# Minibinder variants against a Geobacteraceae rhodanese domain-containing protein

The target was a rhodanese domain-containing protein from Geobacteraceae.

Target sequence: MASDLAVSTDWVWERIKEGEPLFFIELHHPGDADYAVHRVRGGLRVDFDEARRQLPEFPRDRLVVVVSALPNDEPALELAAWLKENGLQARTLAGGLAAYLEAGLPAQEVPAARDMTRNRGE

Starting binder: SALVEAILRAIDAQEIGFEEAGQIIALAPNPEEDLEELKKASPARAREILGEYKEYRKYLEEEAQ

Here is the predicted structure of the unmutated complex.
């Protein structure tokens, strides 16, 4: 079941090229998201607890793709399974953020000196 | 509004990210109305976009000095 949740970068790219609306969740350790230099373009950057608290705000009418920025995919597989149990269409990107970037999918670069006082969600 | 809908569609399509969305709103005629509409339409995205909007407004104010 959990292995059925993983999709490849090629699988994701084909859907982007076809114009399928996708909702990316970029999964981080608590507090780490603001220090990332590279990120998924338009991806919501959260930790596991934030993702669970924000569940009512996630869309049910498109695929949700969880991209791990953690050392392995297990937390992203766990989150995707949980999202699916709660009625969302959820998959994970095999190889996480590293694979996303290596494949050249649409990404954004954030300067390392970014102001850390930015108020996310205020 | 047509602008907010266009922004959300562009994010869905990976054509822009939250930084671009914040910049677009900062330069639009009615940014407070646009941000309020975003909060209603997509609260999670609105939080990210608001942060980017504030950063860009700060940049513009510093450039004007």
């Amino acid at each position: 079941m959990a292995s059925d949740l993983a999709v490849s970068t090629d699988w994701v790219w084909e859907r982007i090229k076809e114009g399928e609306p996708l909702f990316f969740i970029e999964l981080h350790h608590p507090g780490d998201a603001d220090y990332a230099v590279h990120r998924v373009r338009g991806g919501l950057r959260v930790d596991f607890d934030e993702a669970r608290r924000q569940l009512p705000e996630f869309p049910r009418d498109r695929l949700v793709v969880v991209v791990s920025a953690l050392p392995n995919d297990e937390p992203a597989l766990e989150l995707a399974a949980w999202l699916k149990e709660n009625g969302l269409q959820a998959r994970t990107l095999a190889g996480g953020l590293a694979a996303y970037l290596e494949a050249g999918l649409p990404a954004q670069e954030v300067p390392a000196a970014r102001d850390m006082t930015r108020n996310r969600g205020e | 509004s047509a602008l907010v809908e266009a922004i959300l569609r562009a994010i869905d399509a990976q054509e822009i990210g939250f930084e671009e969305a914040g910049q677009i709103i900062a330069l639009a005629p009615n940014p407070e109305e646009d941000l309020e509409e975003l909060k209603k339409a997509s609260p999670a995205r609105a939080r990210e976009i608001l942060g980017e909007y504030k950063e860009y407004r700060k940049y513009l104010e510093e450039e004007a000095q």

All structures, and all judgments of whether an edit strengthened, weakened or preserved binding, were computed rather than measured.

## 1. E15Q

E15Q, in the binder loop after helix 1, ranked higher than the start and became the current lead. Both glutamate and glutamine only grazed target R41, so local contacts did not explain the gain. Elsewhere, binder E48 formed a salt bridge with target R39, which may have contributed.

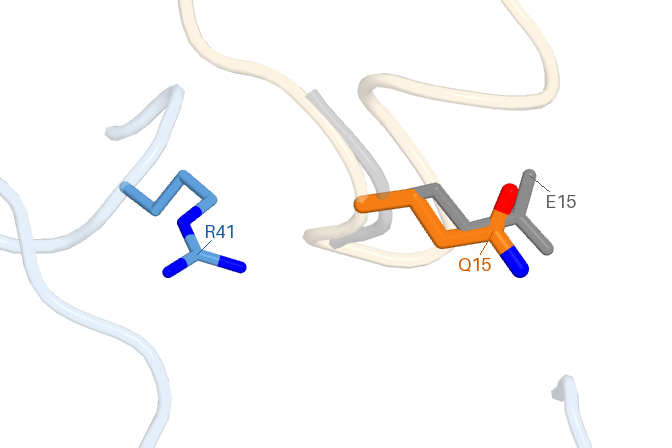
E15Q beside target R41, with the old side chain in gray, the new one in orange and the target residue in blue. Each close-up shows one of several predicted models, with close polar atoms joined by dashes; a bond that most other predictions lack is treated as absent in the text.

## 2. F18L

With F18L, in binder helix 2, the modelled interface deteriorated sharply. Phenylalanine had rested against target G42 and G43, whereas the leucine mutant could not be placed reliably. Glycines leave their backbone exposed, and a broad, flat ring probably suited that surface better than a branched side chain.

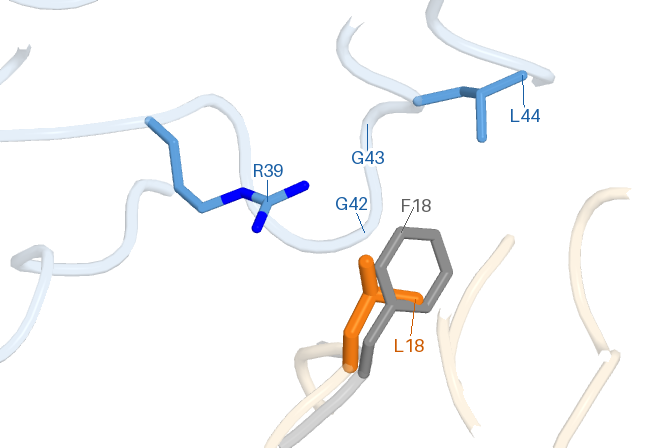
F18L overlaid on the current lead's pose, with target R39, G42, G43 and L44.

## 3. D12Q

D12Q, in binder helix 1, ranked far lower than the current lead. Aspartate had contacted target P21, made a backbone-to-backbone hydrogen bond with target L22 and formed a salt bridge with target R62. The mutant had no dependable pose. Glutamine is longer and neutral, so it probably disturbed the fit as well as losing the charge pair.

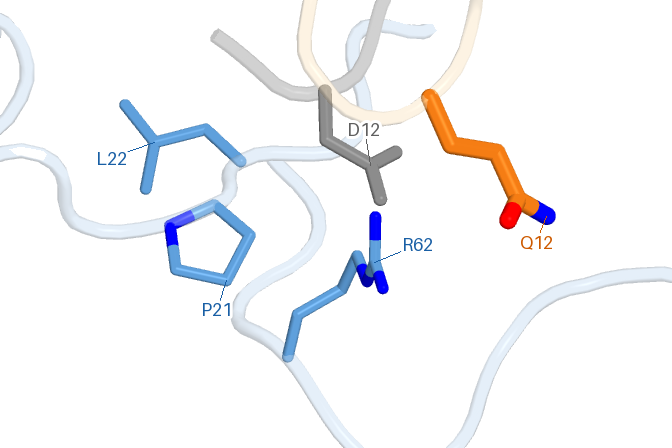
D12Q with target P21, L22 and R62.

## 4. F18G

F18G removed the side chain at this helix 2 position, and the mutant ranked lower. Packing against target G42 and G43 vanished, as did contact between binder A44 and target L44. The backbone hydrogen bond to target R41 passed from binder Q14 to Q15. Binder E19 gained a hydrogen bond to target Q108, and binder R45 gained one to the backbone of target G42. These adjustments may explain why glycine cost less than leucine.

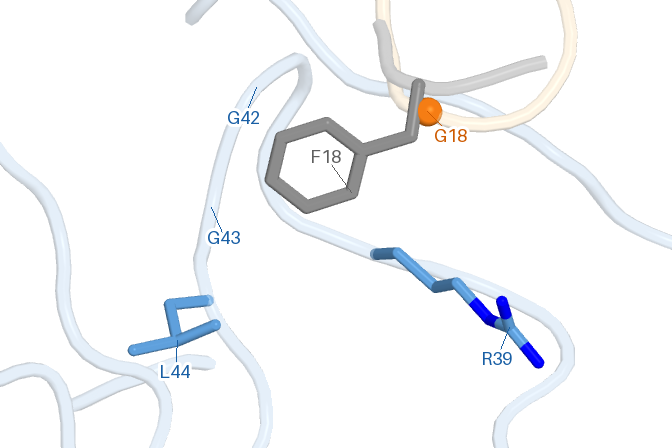
F18G with target R39, G42, G43 and L44.

## 5. R45H

After R45H, in binder helix 4, the modelled interface deteriorated. Histidine kept arginine's packing against target F23 and removed a positive charge from beside target R62, which might have been expected to help. However, binder E48 lost its salt bridge with target R39, perhaps outweighing that relief.

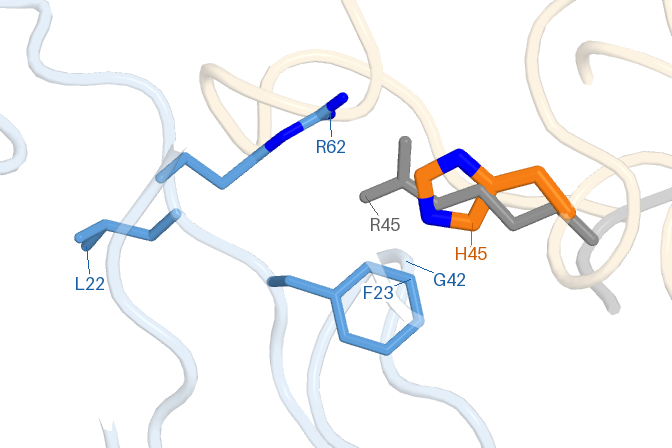
Binder R45H with target L22, F23, G42 and R62.

## 6. F18H

The helix 2 mutant F18H ranked far below the current lead. No trustworthy pose emerged to replace the one with phenylalanine against target G42 and G43. Histidine is flat too, but smaller and more polar, so a ring alone was apparently not enough.

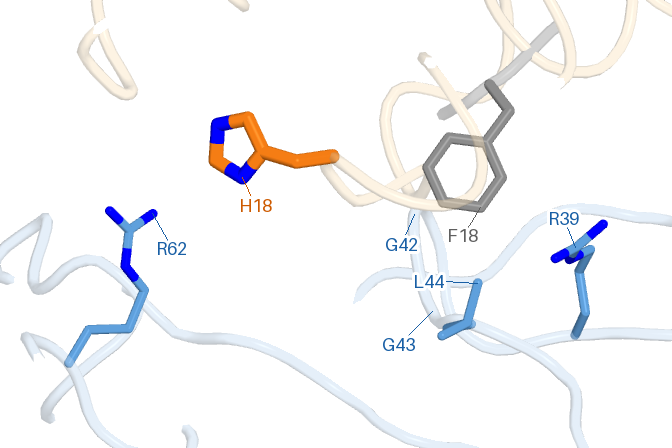
F18H superimposed on the current lead's pose, with target R39, G42, G43, L44 and R62.

## 7. G17D

G17D, in the binder loop just before helix 2, ranked far lower. Glycine had brushed target R41, G42 and Q108, while aspartate pressed against R41 and Q108. Binder E20 traded its hydrogen bond to target Q108 for a salt bridge with target R41, and binder I11 settled against target G42. Despite the added contacts, a side chain here may have crowded or strained the loop.

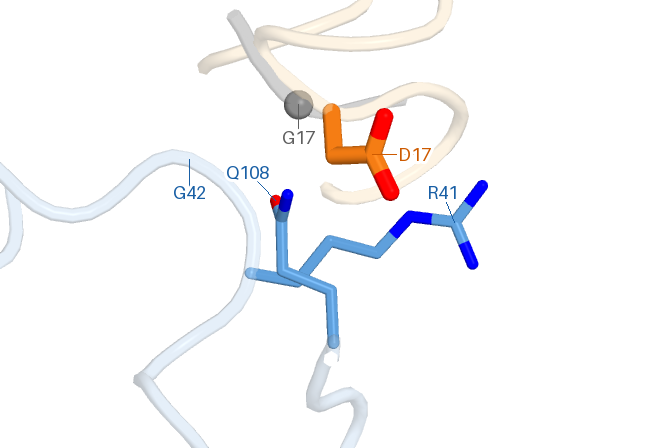
G17D with target R41, G42 and Q108.

## 8. A44R

A44R, in binder helix 4, made the modelled interface deteriorate severely. Alanine had sat against target L44, but the arginine mutant's placement was uncertain. A long, charged side chain probably could not fit where a methyl group had met a hydrophobic neighbour.

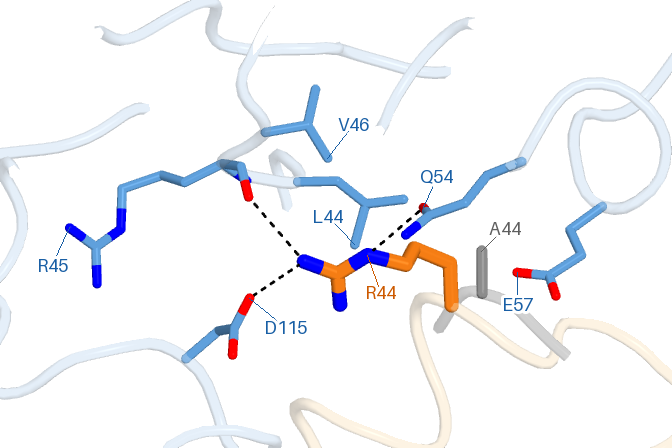
A44R with target L44, R45, V46, Q54, E57 and D115.

## 9. G17Q

The loop mutant G17Q fell far below the current lead. Glycine's light contact with target R41, G42 and Q108 gave way to an unresolved pose. Since neutral glutamine also fared badly, aspartate's charge was unlikely to be the whole problem, and the position seemed to need glycine's small size or backbone freedom.

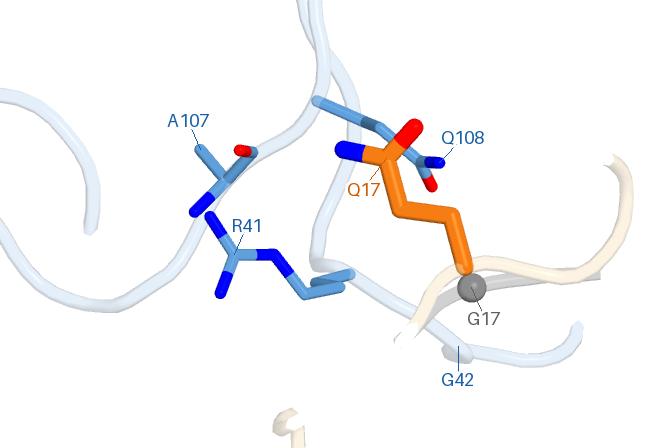
G17Q overlaid on the current lead's pose, with target R41, G42, A107 and Q108.

## 10. I16E

I16E, in the same binder loop, ranked much lower. Isoleucine had only skimmed target R41 and G42, yet the mutant could not be docked with confidence. Such faint contacts hardly explained the loss. The hydrophobic side chain may instead have supported the binder's own loop, a role glutamate would fill poorly.

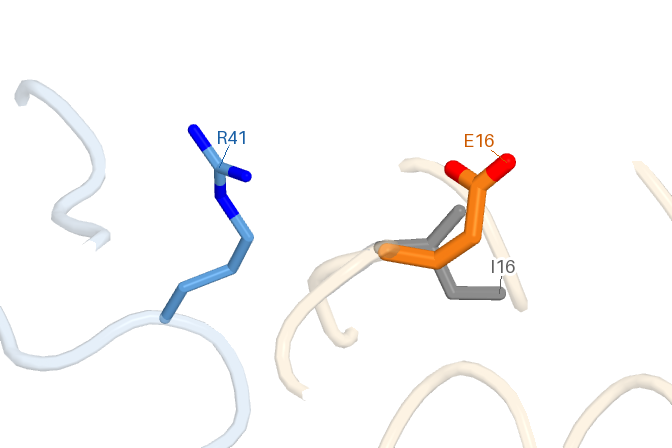
Binder I16E laid over the current lead's pose, with target R41.

## 11. E19W

With E19W, in binder helix 2, the modelled interface deteriorated. Glutamate had scarcely reached target Q108, whereas tryptophan packed against it, and binder E20 lost its hydrogen bond to that residue. The bulky ring may have displaced a more useful polar contact, a loss not offset by a salt bridge gained between binder E52 and target R114.

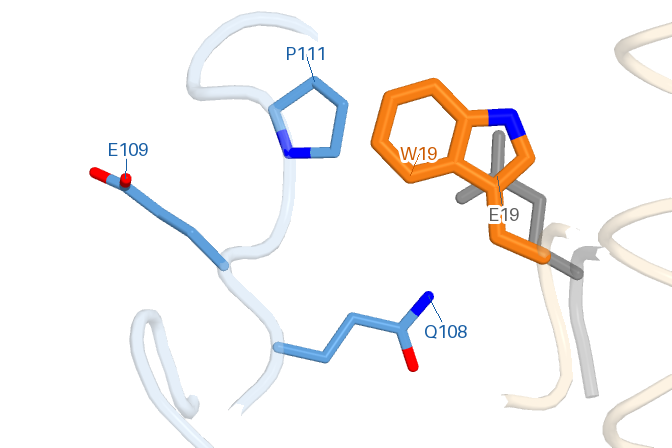
E19W with target Q108, E109 and P111.

## 12. Q14W

Q14W, in the binder loop following helix 1, ranked far lower. Tryptophan kept glutamine's packing against target I16, F24 and P106 and the backbone hydrogen bond to target R41, and also reached target Y100 and L105. These contacts did not account for the drop, although the large ring may have fitted only with strain.

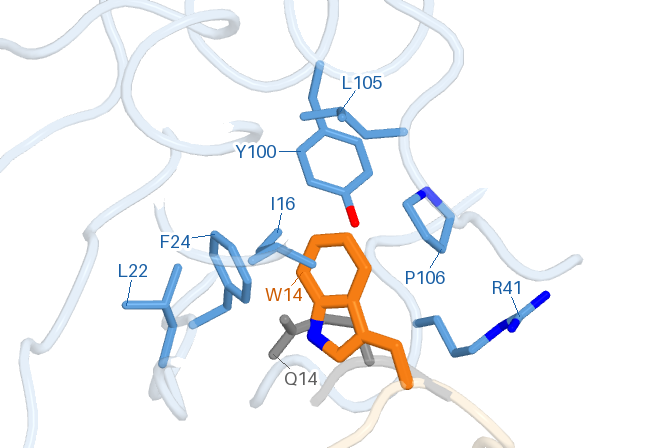
Q14W with target I16, L22, F24, R41, Y100, L105 and P106.

## 13. I11Y

I11Y, in binder helix 1, brought a steep deterioration in the modelled interface. Isoleucine had made only glancing contact with target G42, and tyrosine left no credible pose. The cause was unclear, but there may have been too little room for a long aromatic side chain.

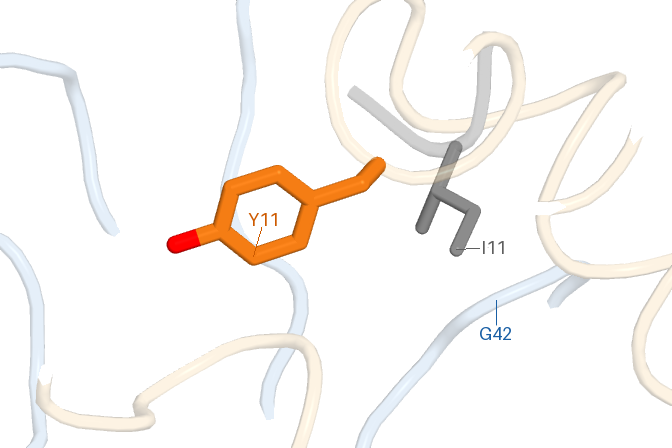
I11Y overlaid on the current lead's pose, with target G42.

## 14. R47S

The helix 4 mutant R47S ranked lower than the current lead. Arginine had provided a hydrogen bond to target Q54 and a salt bridge with target E57. Serine held no lasting contact, presumably lacking both reach and charge. Binder E48 also left target L44 and paired with target R45.

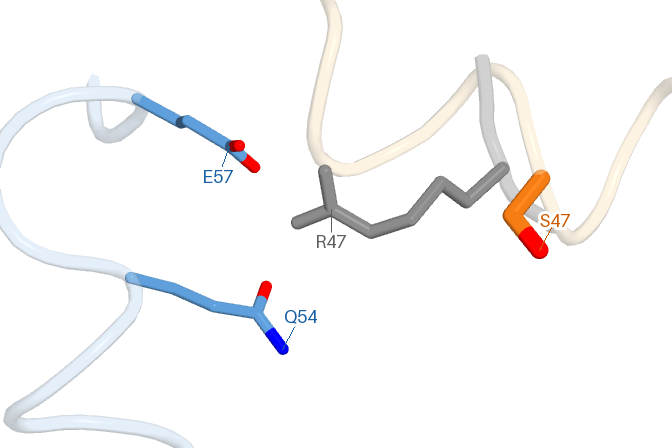
R47S with target Q54 and E57.

## 15. Q14I

Q14I, in the binder loop, ranked much lower. Glutamine had nestled against target I16, F24 and P106, but the isoleucine mutant had no reliable placement. Together with Q14W, this suggested that the site favored a slender side chain with a polar tip, despite its hydrophobic lining.

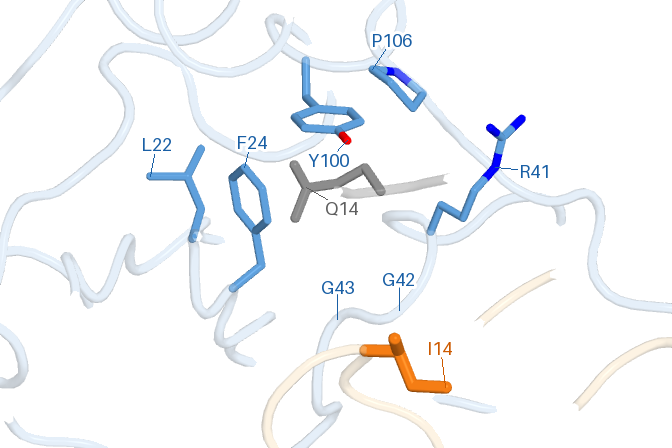
Q14I superimposed on the current lead's pose, with target L22, F24, R41, G42, G43, Y100 and P106.

## 16. A13H

With A13H, at the end of binder helix 1, the modelled interface improved, and the edit joined E15Q in the current lead. Alanine had just brushed target I16. Histidine lay against target G19 and P21 and hydrogen-bonded to the G19 backbone, so its polar ring probably suited this target loop on both counts.

Elsewhere, binder I11 gained packing against target G42, binder E20 lost its hydrogen bond to target Q108, and binder E48 exchanged contact with target L44 for a salt bridge with target R45.

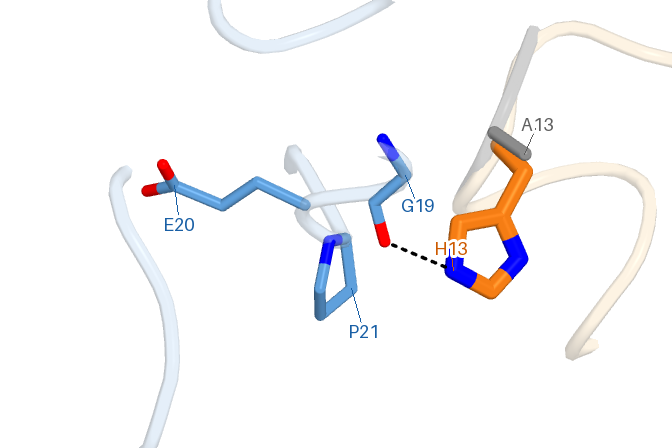
A13H with target G19, E20 and P21.

## 17. L50I

L50I, in binder helix 4, left the ranking essentially unchanged and was not carried forward. Leucine had no persistent target contact, and isoleucine only grazed target E122, consistent with a conservative swap outside the main interface. Binder E52 gained a salt bridge with target R114, without evident benefit.

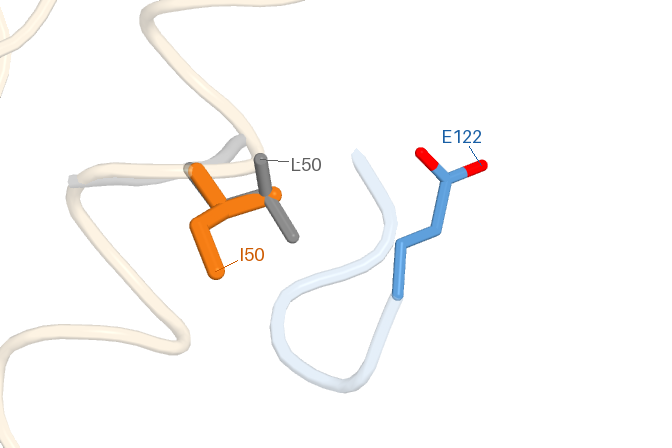
L50I with target E122.

## 18. E48Q

E48Q, in binder helix 4, ranked far higher and entered the current lead alongside E15Q and A13H. Glutamate had formed a salt bridge with target R45. Glutamine instead hydrogen-bonded to that residue's backbone and packed against target L44. Unlike a carboxylate, an amide can donate a hydrogen bond, and it is less costly to bury, which may explain the gain. Binder E20 also recovered its hydrogen bond to target Q108, and binder E52 formed a salt bridge with target R39.

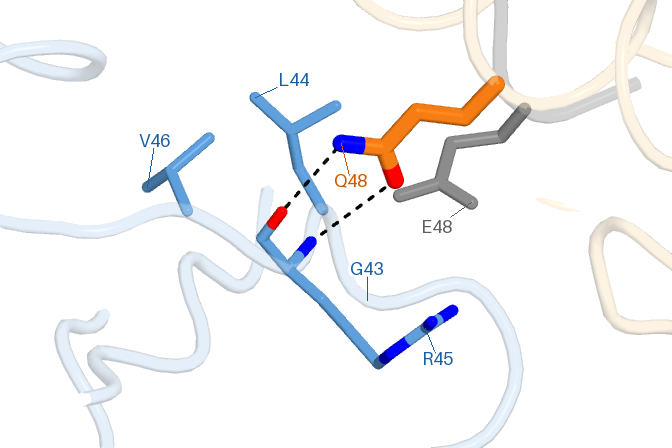
E48Q with target G43, L44, R45 and V46.

## 19. Q48S

Q48S shortened the same helix 4 side chain, and the modelled interface deteriorated greatly. The pose shifted, with serine hydrogen-bonding to target E50 and Q54 in place of glutamine's contacts with target L44 and R45. Binder A44 lost its packing against target L44, and binder E52 its salt bridge with target R39. Glutamine's length therefore seemed important for holding the helix in place.

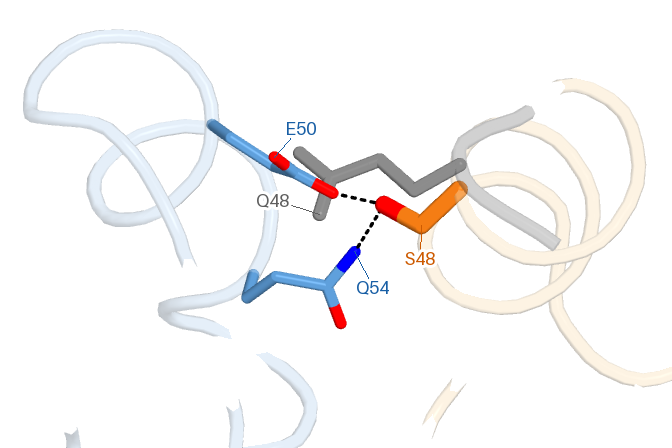
Q48S with target E50 and Q54, the previous binder overlaid on the new pose.

## Final design

The best design carried A13H, E15Q and E48Q. It ranked far higher than the start, and its interface was predicted with confidence.

Final binder: SALVEAILRAIDHQQIGFEEAGQIIALAPNPEEDLEELKKASPARARQILGEYKEYRKYLEEEAQ

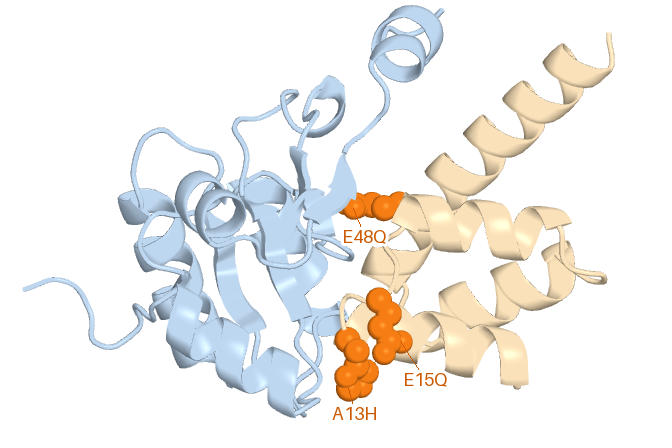
The final complex, with the target in pale blue, the binder in pale orange and the side chains changed by A13H, E15Q and E48Q as orange spheres.

## What this target wants from a binder

From helix 1 to helix 2, the predictions favored a close fit to the target's loops. Binder D12 supplied a short acid for target R62, and binder H13 a polar ring for target G19 and P21. Binder Q14 laid a slim amide against target I16, F24 and P106, while binder F18 covered target G42, G43 and L44 with a nonpolar ring. Nearby, the preferred binder residues were isoleucine at 11 and 16, neutral glutamine at 15 and glycine at 17, with binder E20 reaching target Q108.

On helix 4, the models favored a small A44 and a neutral, hydrogen-bonding Q48, both against target L44. Binder R45 lay against target F23, binder R47 offered length and positive charge to target Q54 and E57, and binder E52 paired with target R39 and R114.

The predictions argued against adding bulk at binder positions 11, 17, 19 or 44, placing a hydrophobic residue at 14 or an acid at 16, replacing D12 or F18, and shortening binder residues 45, 47 or 48. Extra contacts alone did not ensure stronger predicted binding.